A minibinder against fungal non-histone chromosomal protein 6

A phenylalanine at the start of a helix was the most distinctive residue of the site on non-histone chromosomal protein 6, a fungal DNA-binding protein. The binder was a helical design of 71 residues. All structures were computed, and every effect on binding was estimated from those models rather than measured.

Target sequence: MPKAAKGKSGKVEKRRGKKDPNAPKRGLSAYMFFANEQRENVREENPGVSFGQVGKILGERWKALSDKQRAPYEAKAAADKKRYEDEKQAYNAQADGDEEESS

Starting binder: SEAAREEGYDLRIEFKDYYIDRAADDGEMLSRMESDLYNLEREVAGHARLRRMVRALIRRVKALRRAAANQ

Computed backbone of the complex, before any changes:
Amino acid sequence: MPKAAKGKSGKVEKRRGKKDPNAPKRGLSAYMFFANEQRENVREENPGVSFGQVGKILGERWKALSDKQRAPYEAKAAADKKRYEDEKQAYNAQADGDEEESS
Amino acid sequence: SEAAREEGYDLRIEFKDYYIDRAADDGEMLSRMESDLYNLEREVAGHARLRRMVRALIRRVKALRRAAANQ
């Protein structure tokens, strides 16, 4: 019999999201909603700083926010997580991989 | 604390991860990102999880730069 199955014992993770441009995008974190909103402000306040320094400044500003100041971004992240879960459920239902095996 | 330092690195990694795909057609930006990522790799060298994440980003940037150079 063939030696066919050594690499397919179930250890390999599938990369469906990387191959399928139509796969739903994971939800953004509260920090990323903040960072995208504030990126241009940081760039304007710090002309000439590197991309990495912009990211560092944004992280520092995020950590300095109060809970009240973070709340709107956390709300956006929660809504986006629900959007992602709804889209993932619909995507998986269309692309069902026969894991039920009742088929 | 160490957890707070780790969280800071996780935020910086997430920021870069988001923007790599948005810079895919900008070779100068990709070059700057690669340099920045090597610096970050050194900062997290003692932390296996973070280093692995940063190395994955470096691999993505180098692949995008190679593809652009072949055009």

That phenylalanine, target F51, lay against the binder's first two helices. The first helix also reached target M32, N36, K56 and K63. Every swap was made in the binder, and each mutant was compared with the working design, the best obtained up to that point.

1. The first mutant combined F to S at position 15 with K to R at position 16, both in the first helix. F15 had rested against target A35, F51, G55 and L58, while K16 had grazed F51 and G52. Predicted affinity decreased sharply, and the starting design was kept. No reliable complex emerged, probably because serine could not fill the hydrophobic space left by the ring, although the arginine may have contributed.

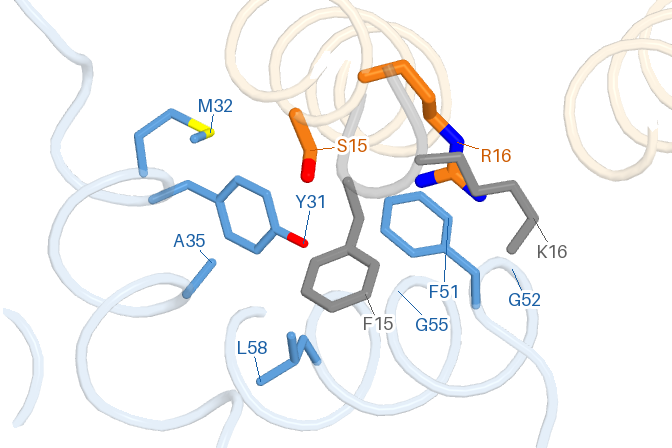
F to S at position 15 and K to R at position 16 near target A35, F51 and L58, with old side chains gray, new ones orange and target residues blue. Here and below, any dashes link polar atoms that lie close in one sampled model; only those that persist from model to model count as bonds in the text.

2. R to E at position 12 was paired with D to N at position 36, in the second helix. R12 had lain against target K56 despite their like charges, and D36 had brushed G52. The modelled interface deteriorated badly. Glutamate might have been expected to attract the lysine, but no dependable binding arrangement was found, leaving the loss unexplained.

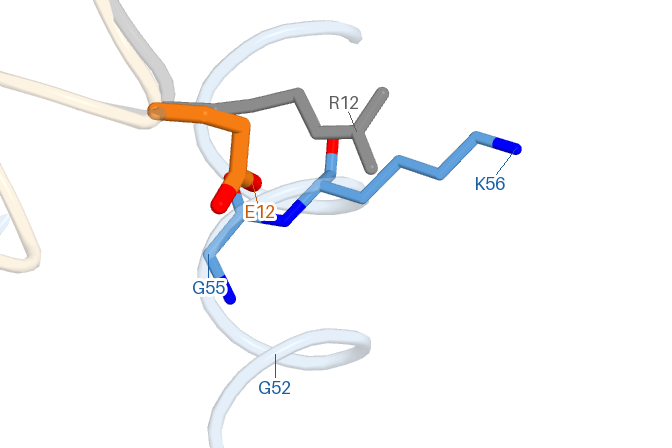
R to E at position 12, overlaid on the earlier pose, with target G52, G55 and K56.

3. Next came E to R at position 14 and F to L at position 15. E14 had hydrogen-bonded to target S29 and touched M32, beside the patch covered by F15. The pair was predicted to weaken binding greatly, and the binder's placement became uncertain. Leucine may have been too small to replace the ring, or arginine a poor partner for S29.

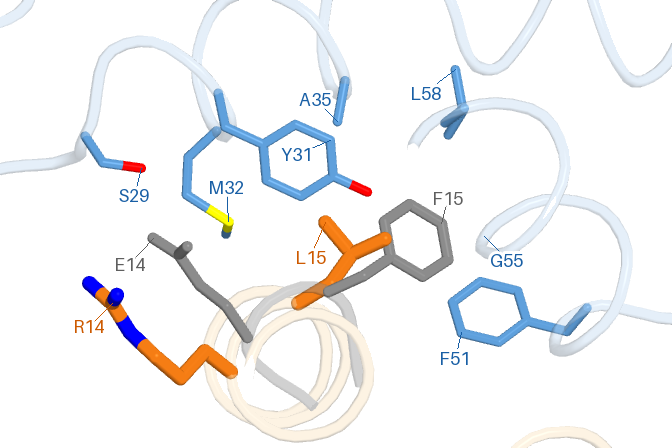
E to R at position 14 and F to L at position 15, with target S29, M32, F51 and L58.

4. This mutant carried E to L at position 14 and Y to Q at position 19. E14 had bonded to target S29, and Y19 had bonded to N36 while leaning on R39 and F51. A large decrease in predicted affinity followed, with no trustworthy pose. Either swap could have been responsible, since leucine lacks a side-chain hydrogen-bonding group and glutamine lacks an aromatic face.

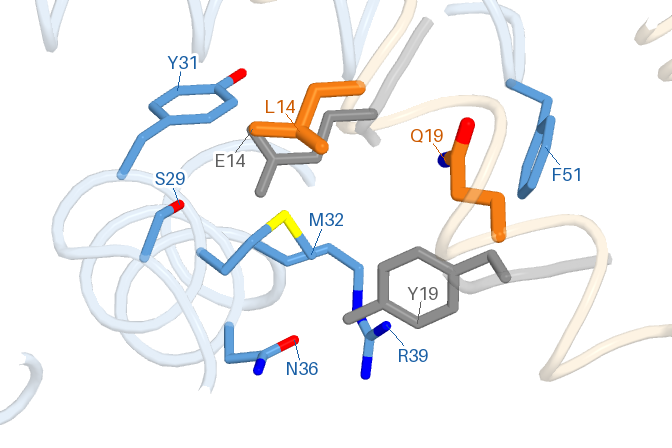
E to L at position 14 and Y to Q at position 19, with target S29, N36, R39 and F51.

5. R to Q at position 12 accompanied M to I at position 29. The arginine had contacted target K56, and the methionine had reached F51 from the second helix. The modelled interface deteriorated. Q12 still lay against K56, but I29 had no consistent contact, suggesting that the shorter, branched chain fell short of F51.

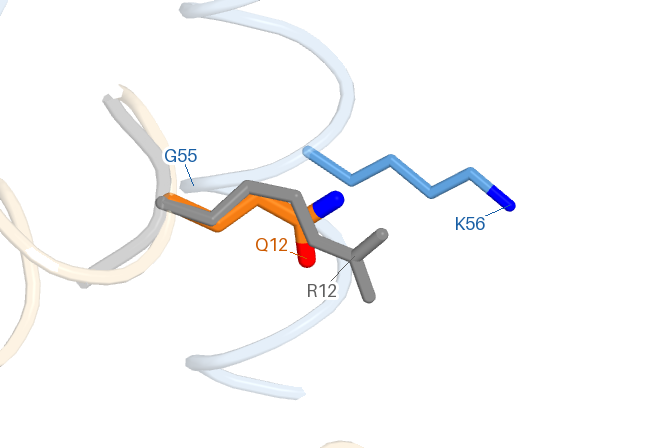
R to Q at position 12, with target G55 and K56.

6. The swaps were R to K at position 12, which had adjoined target K56, and K to L at position 16, which had skimmed F51 and G52. Predicted affinity fell steeply. L16 settled against F51, but K12 only grazed G52 and K56. Lysine may have retained the charge repulsion while giving up arginine's packing.

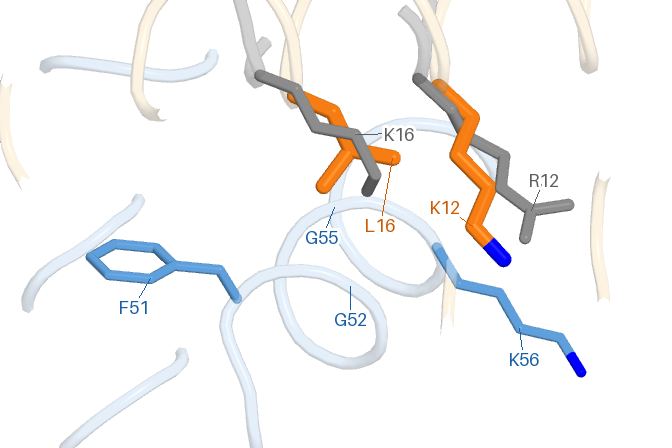
R to K at position 12 and K to L at position 16, with target F51, G52 and K56.

7. E to K at position 14 was combined with K to H at position 16. E14 had engaged target S29 and M32, whereas K16 had only marginal contact with F51 and G52. The modelled interface deteriorated markedly. H16 met F51 and K14 still touched M32, but the S29 bond was gone. Replacing an acceptor with a positive group, on an already basic target, was a plausible cause.

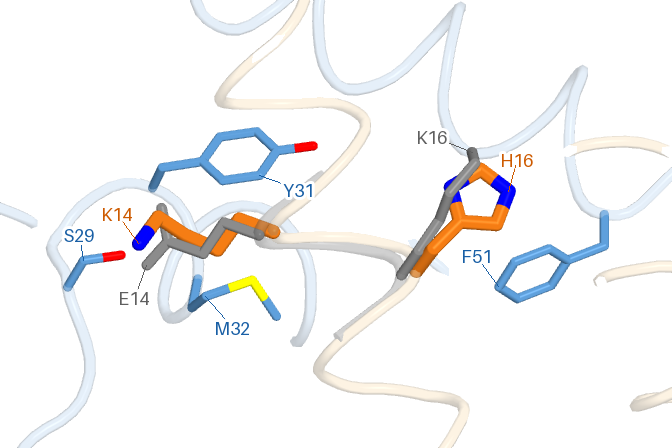
E to K at position 14 and K to H at position 16 near target S29, M32 and F51, with the old binder overlaid on the new pose.

8. This mutant had A to D at position 4, S to A at position 31 and D to S at position 36. The backbone of A4 had bonded to target K63, S31 had no regular contact, and D36 had brushed G52. Predicted affinity increased, and this became the working design. D4 kept the backbone bond and added a salt bridge to K63, which binder E7 now also touched. A31 stayed clear of the target, and S36 lightly met F51 and G52. The charge pair was the likeliest benefit, though it was not tested alone.

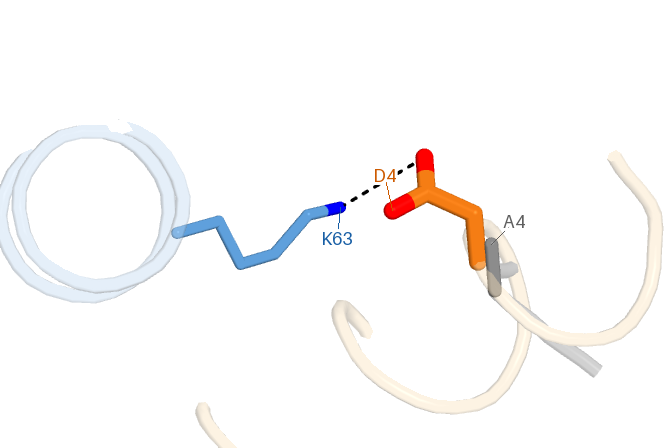
A to D at position 4, with target K63.

9. D to E at position 4 came with F to R at position 15 and S to N at position 36. D4 had paired with target K63, F15 had covered A35, R39, F51, G55 and L58, and S36 had skimmed F51 and G52. These swaps were predicted to weaken binding severely, and the mutant was dropped. No credible complex formed, most plausibly because a positive charge had entered a largely hydrophobic patch beside target R39.

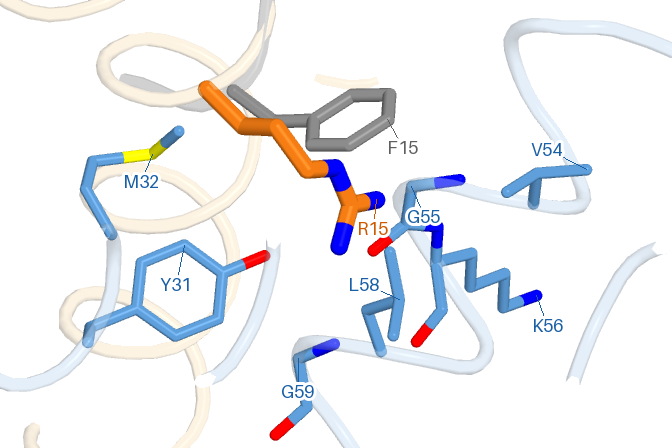
F to R at position 15, overlaid on the earlier pose, with target Y31, M32, G55 and L58.

10. In the second helix, M to I at position 33 was joined by E to L at position 34. M33 had touched target F51, while E34 had no sustained contact. The modelled interface improved, and both swaps were carried forward. I33 still met F51 and L34 remained off the interface, so the contacts did not explain the gain.

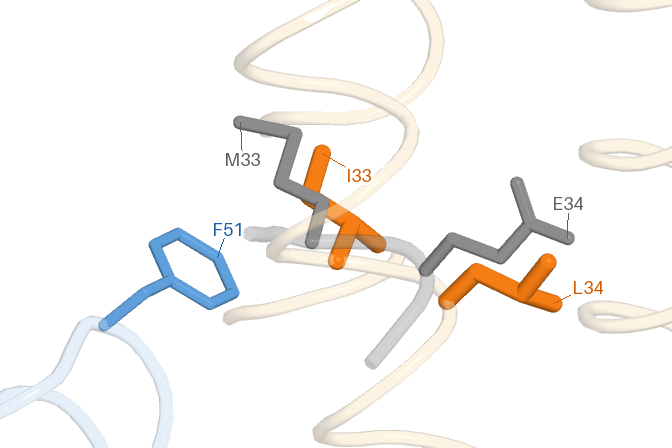
M to I at position 33 and E to L at position 34, with target F51.

11. L to V at position 11 was tested with K to I at position 16. L11 had nestled among target Y31, G59, W62 and K63, and K16 by now rested on F51. Predicted affinity decreased greatly, so the working design stood. I16 maintained the F51 contact, but V11 reached only Y31, and the salt bridge from binder D4 to K63 disappeared. Valine was probably too short to span this pocket.

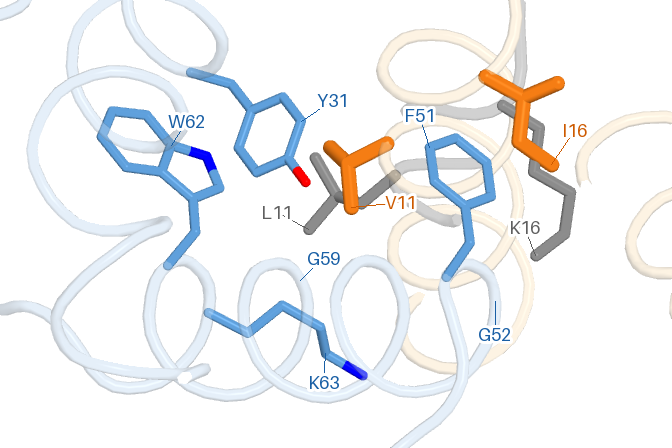
L to V at position 11 and K to I at position 16, with target Y31, F51, W62 and K63.

12. G to S at position 8 was paired with K to F at position 16. G8 had scarcely reached target K63, and K16 had lain on F51. The combination was predicted to strengthen binding and became the working design. S8 hydrogen-bonded to K63, and F16 covered F51 and G52. Binder S36 gained a bond to the G52 backbone, and binder F15 now met target R39, while binder Y19 lost a bond to R39. Both the hydroxyl and the ring may have helped, as glycine's lack of a side chain leaves room for a flat partner at G52.

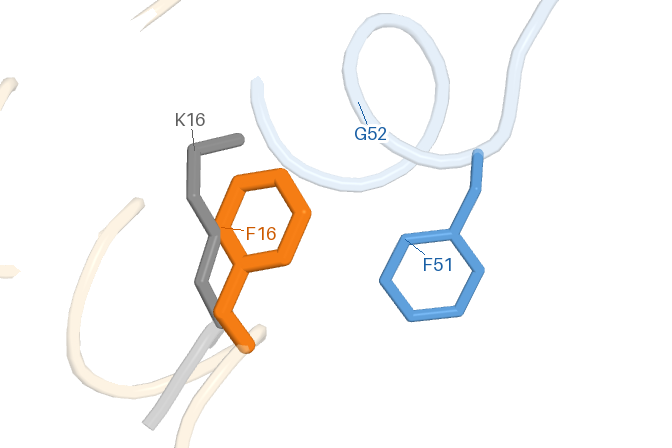
K to F at position 16, with target F51 and G52.

13. The next swaps were R to L at position 12, beside target K56, and N to I at position 39, which had no regular target contact. Predicted affinity was essentially unchanged, and neither was retained. L12 lay on G55 and K56, I39 remained clear, and binder E43 formed a salt bridge with K56. Nonpolar packing apparently could stand in for arginine, but the new charge pair brought no net gain.

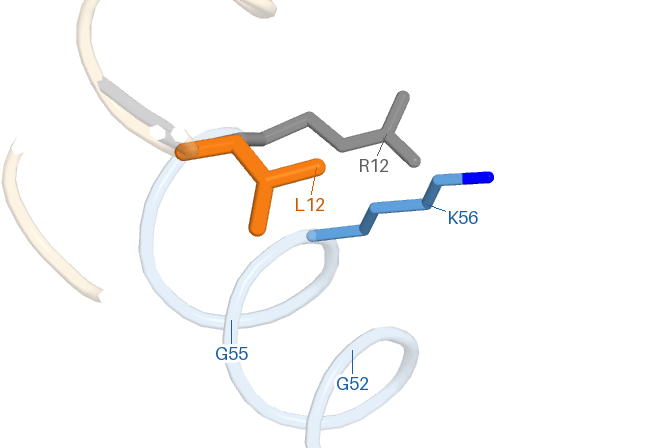
R to L at position 12, with target G52, G55 and K56.

14. This mutant combined D to S at position 4, Y to F at position 9 and I to M at position 33. D4 had bonded to target K63, Y9 had lacked a consistent contact, and I33 had touched F51. The modelled interface held level, and the working design was kept. S4 preserved the backbone bond and replaced the salt bridge with a hydrogen bond, possibly an adequate substitute. F9 stayed off the target and M33 met F51.

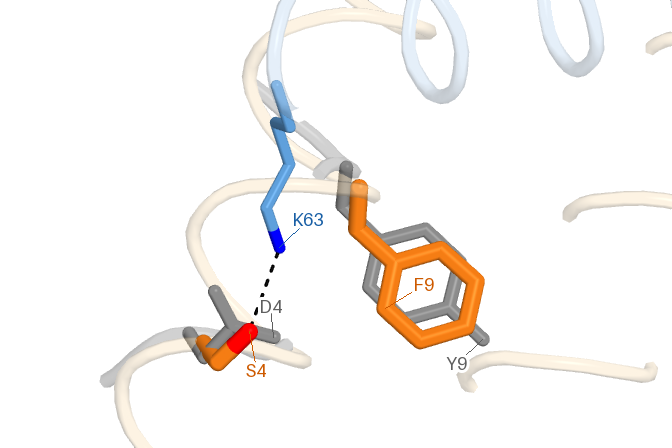
D to S at position 4 and Y to F at position 9, with target K63.

15. L to V at position 11 was combined with E to K at position 14. L11 had occupied the pocket at target Y31 and W62, and E14 had engaged S29 and M32. The modelled interface deteriorated sharply. Both new residues contacted only Y31. As in mutants 7 and 11, the lost S29 bond and the shortened side chain were likely costs.

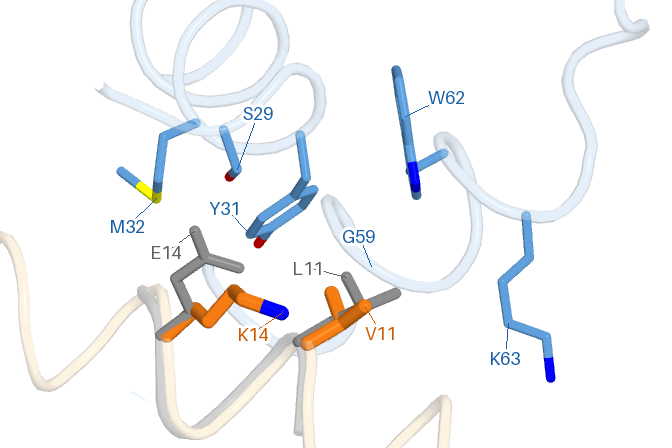
L to V at position 11 and E to K at position 14, with target S29, Y31, M32 and W62.

16. D to S at position 4, the partner of target K63, came with A to L at position 68, off the interface in the third helix. Predicted affinity remained about the same, and the swaps were not adopted. S4 again bonded to K63, and L68 had no steady contact. With S8 present, a neutral polar residue seemed sufficient at position 4.

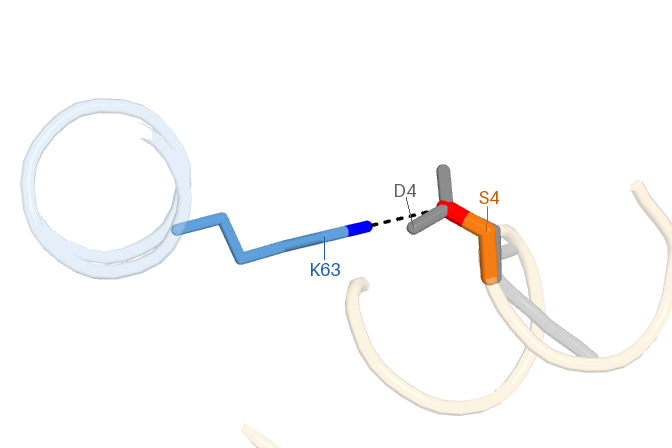
D to S at position 4, with target K63.

17. The swaps were S to A at position 8, L to I at position 11 and S to D at position 36. The serines had bonded to target K63 and the G52 backbone, respectively, and L11 had spanned Y31, G59, W62 and K63. Binding was predicted to weaken greatly. A8 merely brushed K63, I11 reached only Y31, and binder F15 traded target R39 for Y31. D36 bonded to S50 and the G52 backbone, evidently without compensating. Isoleucine's resemblance to valine here suggested that branching near the backbone suited the pocket poorly.

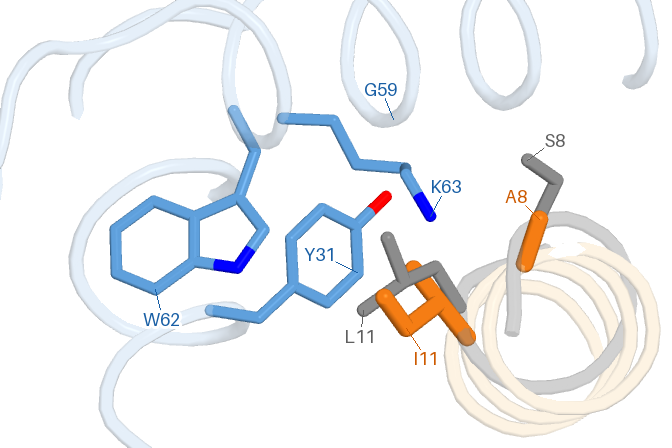
S to A at position 8 and L to I at position 11, with target Y31, G59, W62 and K63.

18. S to L at position 8 was paired with S to T at position 36, replacing the hydrogen-bond partners of target K63 and G52. Predicted affinity dropped substantially. L8 pressed against G59, E60 and K63, binder D4 added packing on K63, and T36 only grazed G52. The extra packing apparently did not repay the loss of the serines' bonds.

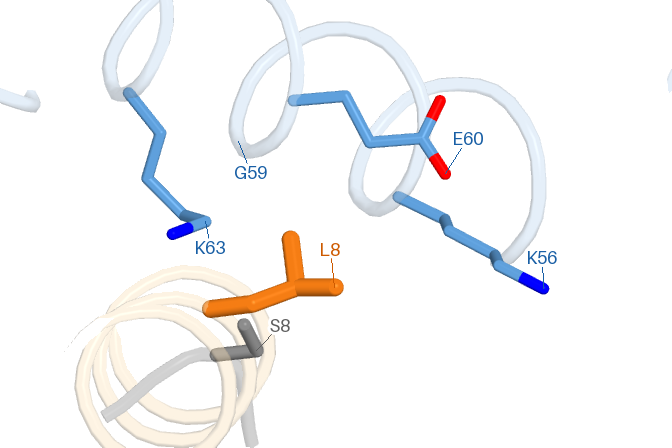
S to L at position 8, with target K56, G59, E60 and K63.

Mutant 12 was the best design overall, carrying the swaps of mutants 8, 10 and 12. Its interface was modelled with confidence, and its predicted affinity was far above that of the start.

Final binder: SEADREESYDLRIEFFDYYIDRAADDGEMLARILSSLYNLEREVAGHARLRRMVRALIRRVKALRRAAANQ

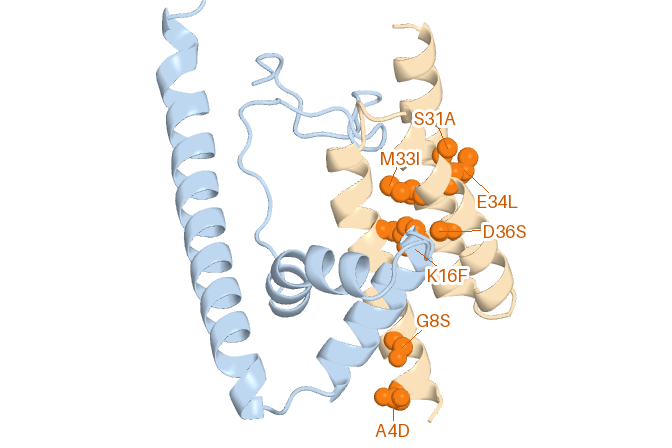
The final complex, with the target pale blue, the binder pale orange and side chains that differ from the start as orange spheres.

Although swaps were never tested singly, the predictions favored a hydrophobic core on the binder's first helix. L11 reached target Y31 and W62, F15 covered F51, G55 and L58, and F16 lay over F51 and G52. Binder Y18, never varied, and Y19 supplied rings and hydrogen bonds at target N36. From the second helix, M29 and either isoleucine or methionine at position 33 flanked F51.

Around this core, the predictions favored polar partners: aspartate or serine at position 4 and serine at position 8 for target K63, glutamate at position 14 for S29, and serine at position 36 for the G52 backbone. Position 12 accommodated arginine or leucine against K56. The models argued against valine or isoleucine at position 11, loss of the rings at positions 15 and 19, a positive charge at position 14, and trading the serines' hydrogen bonds for bulk.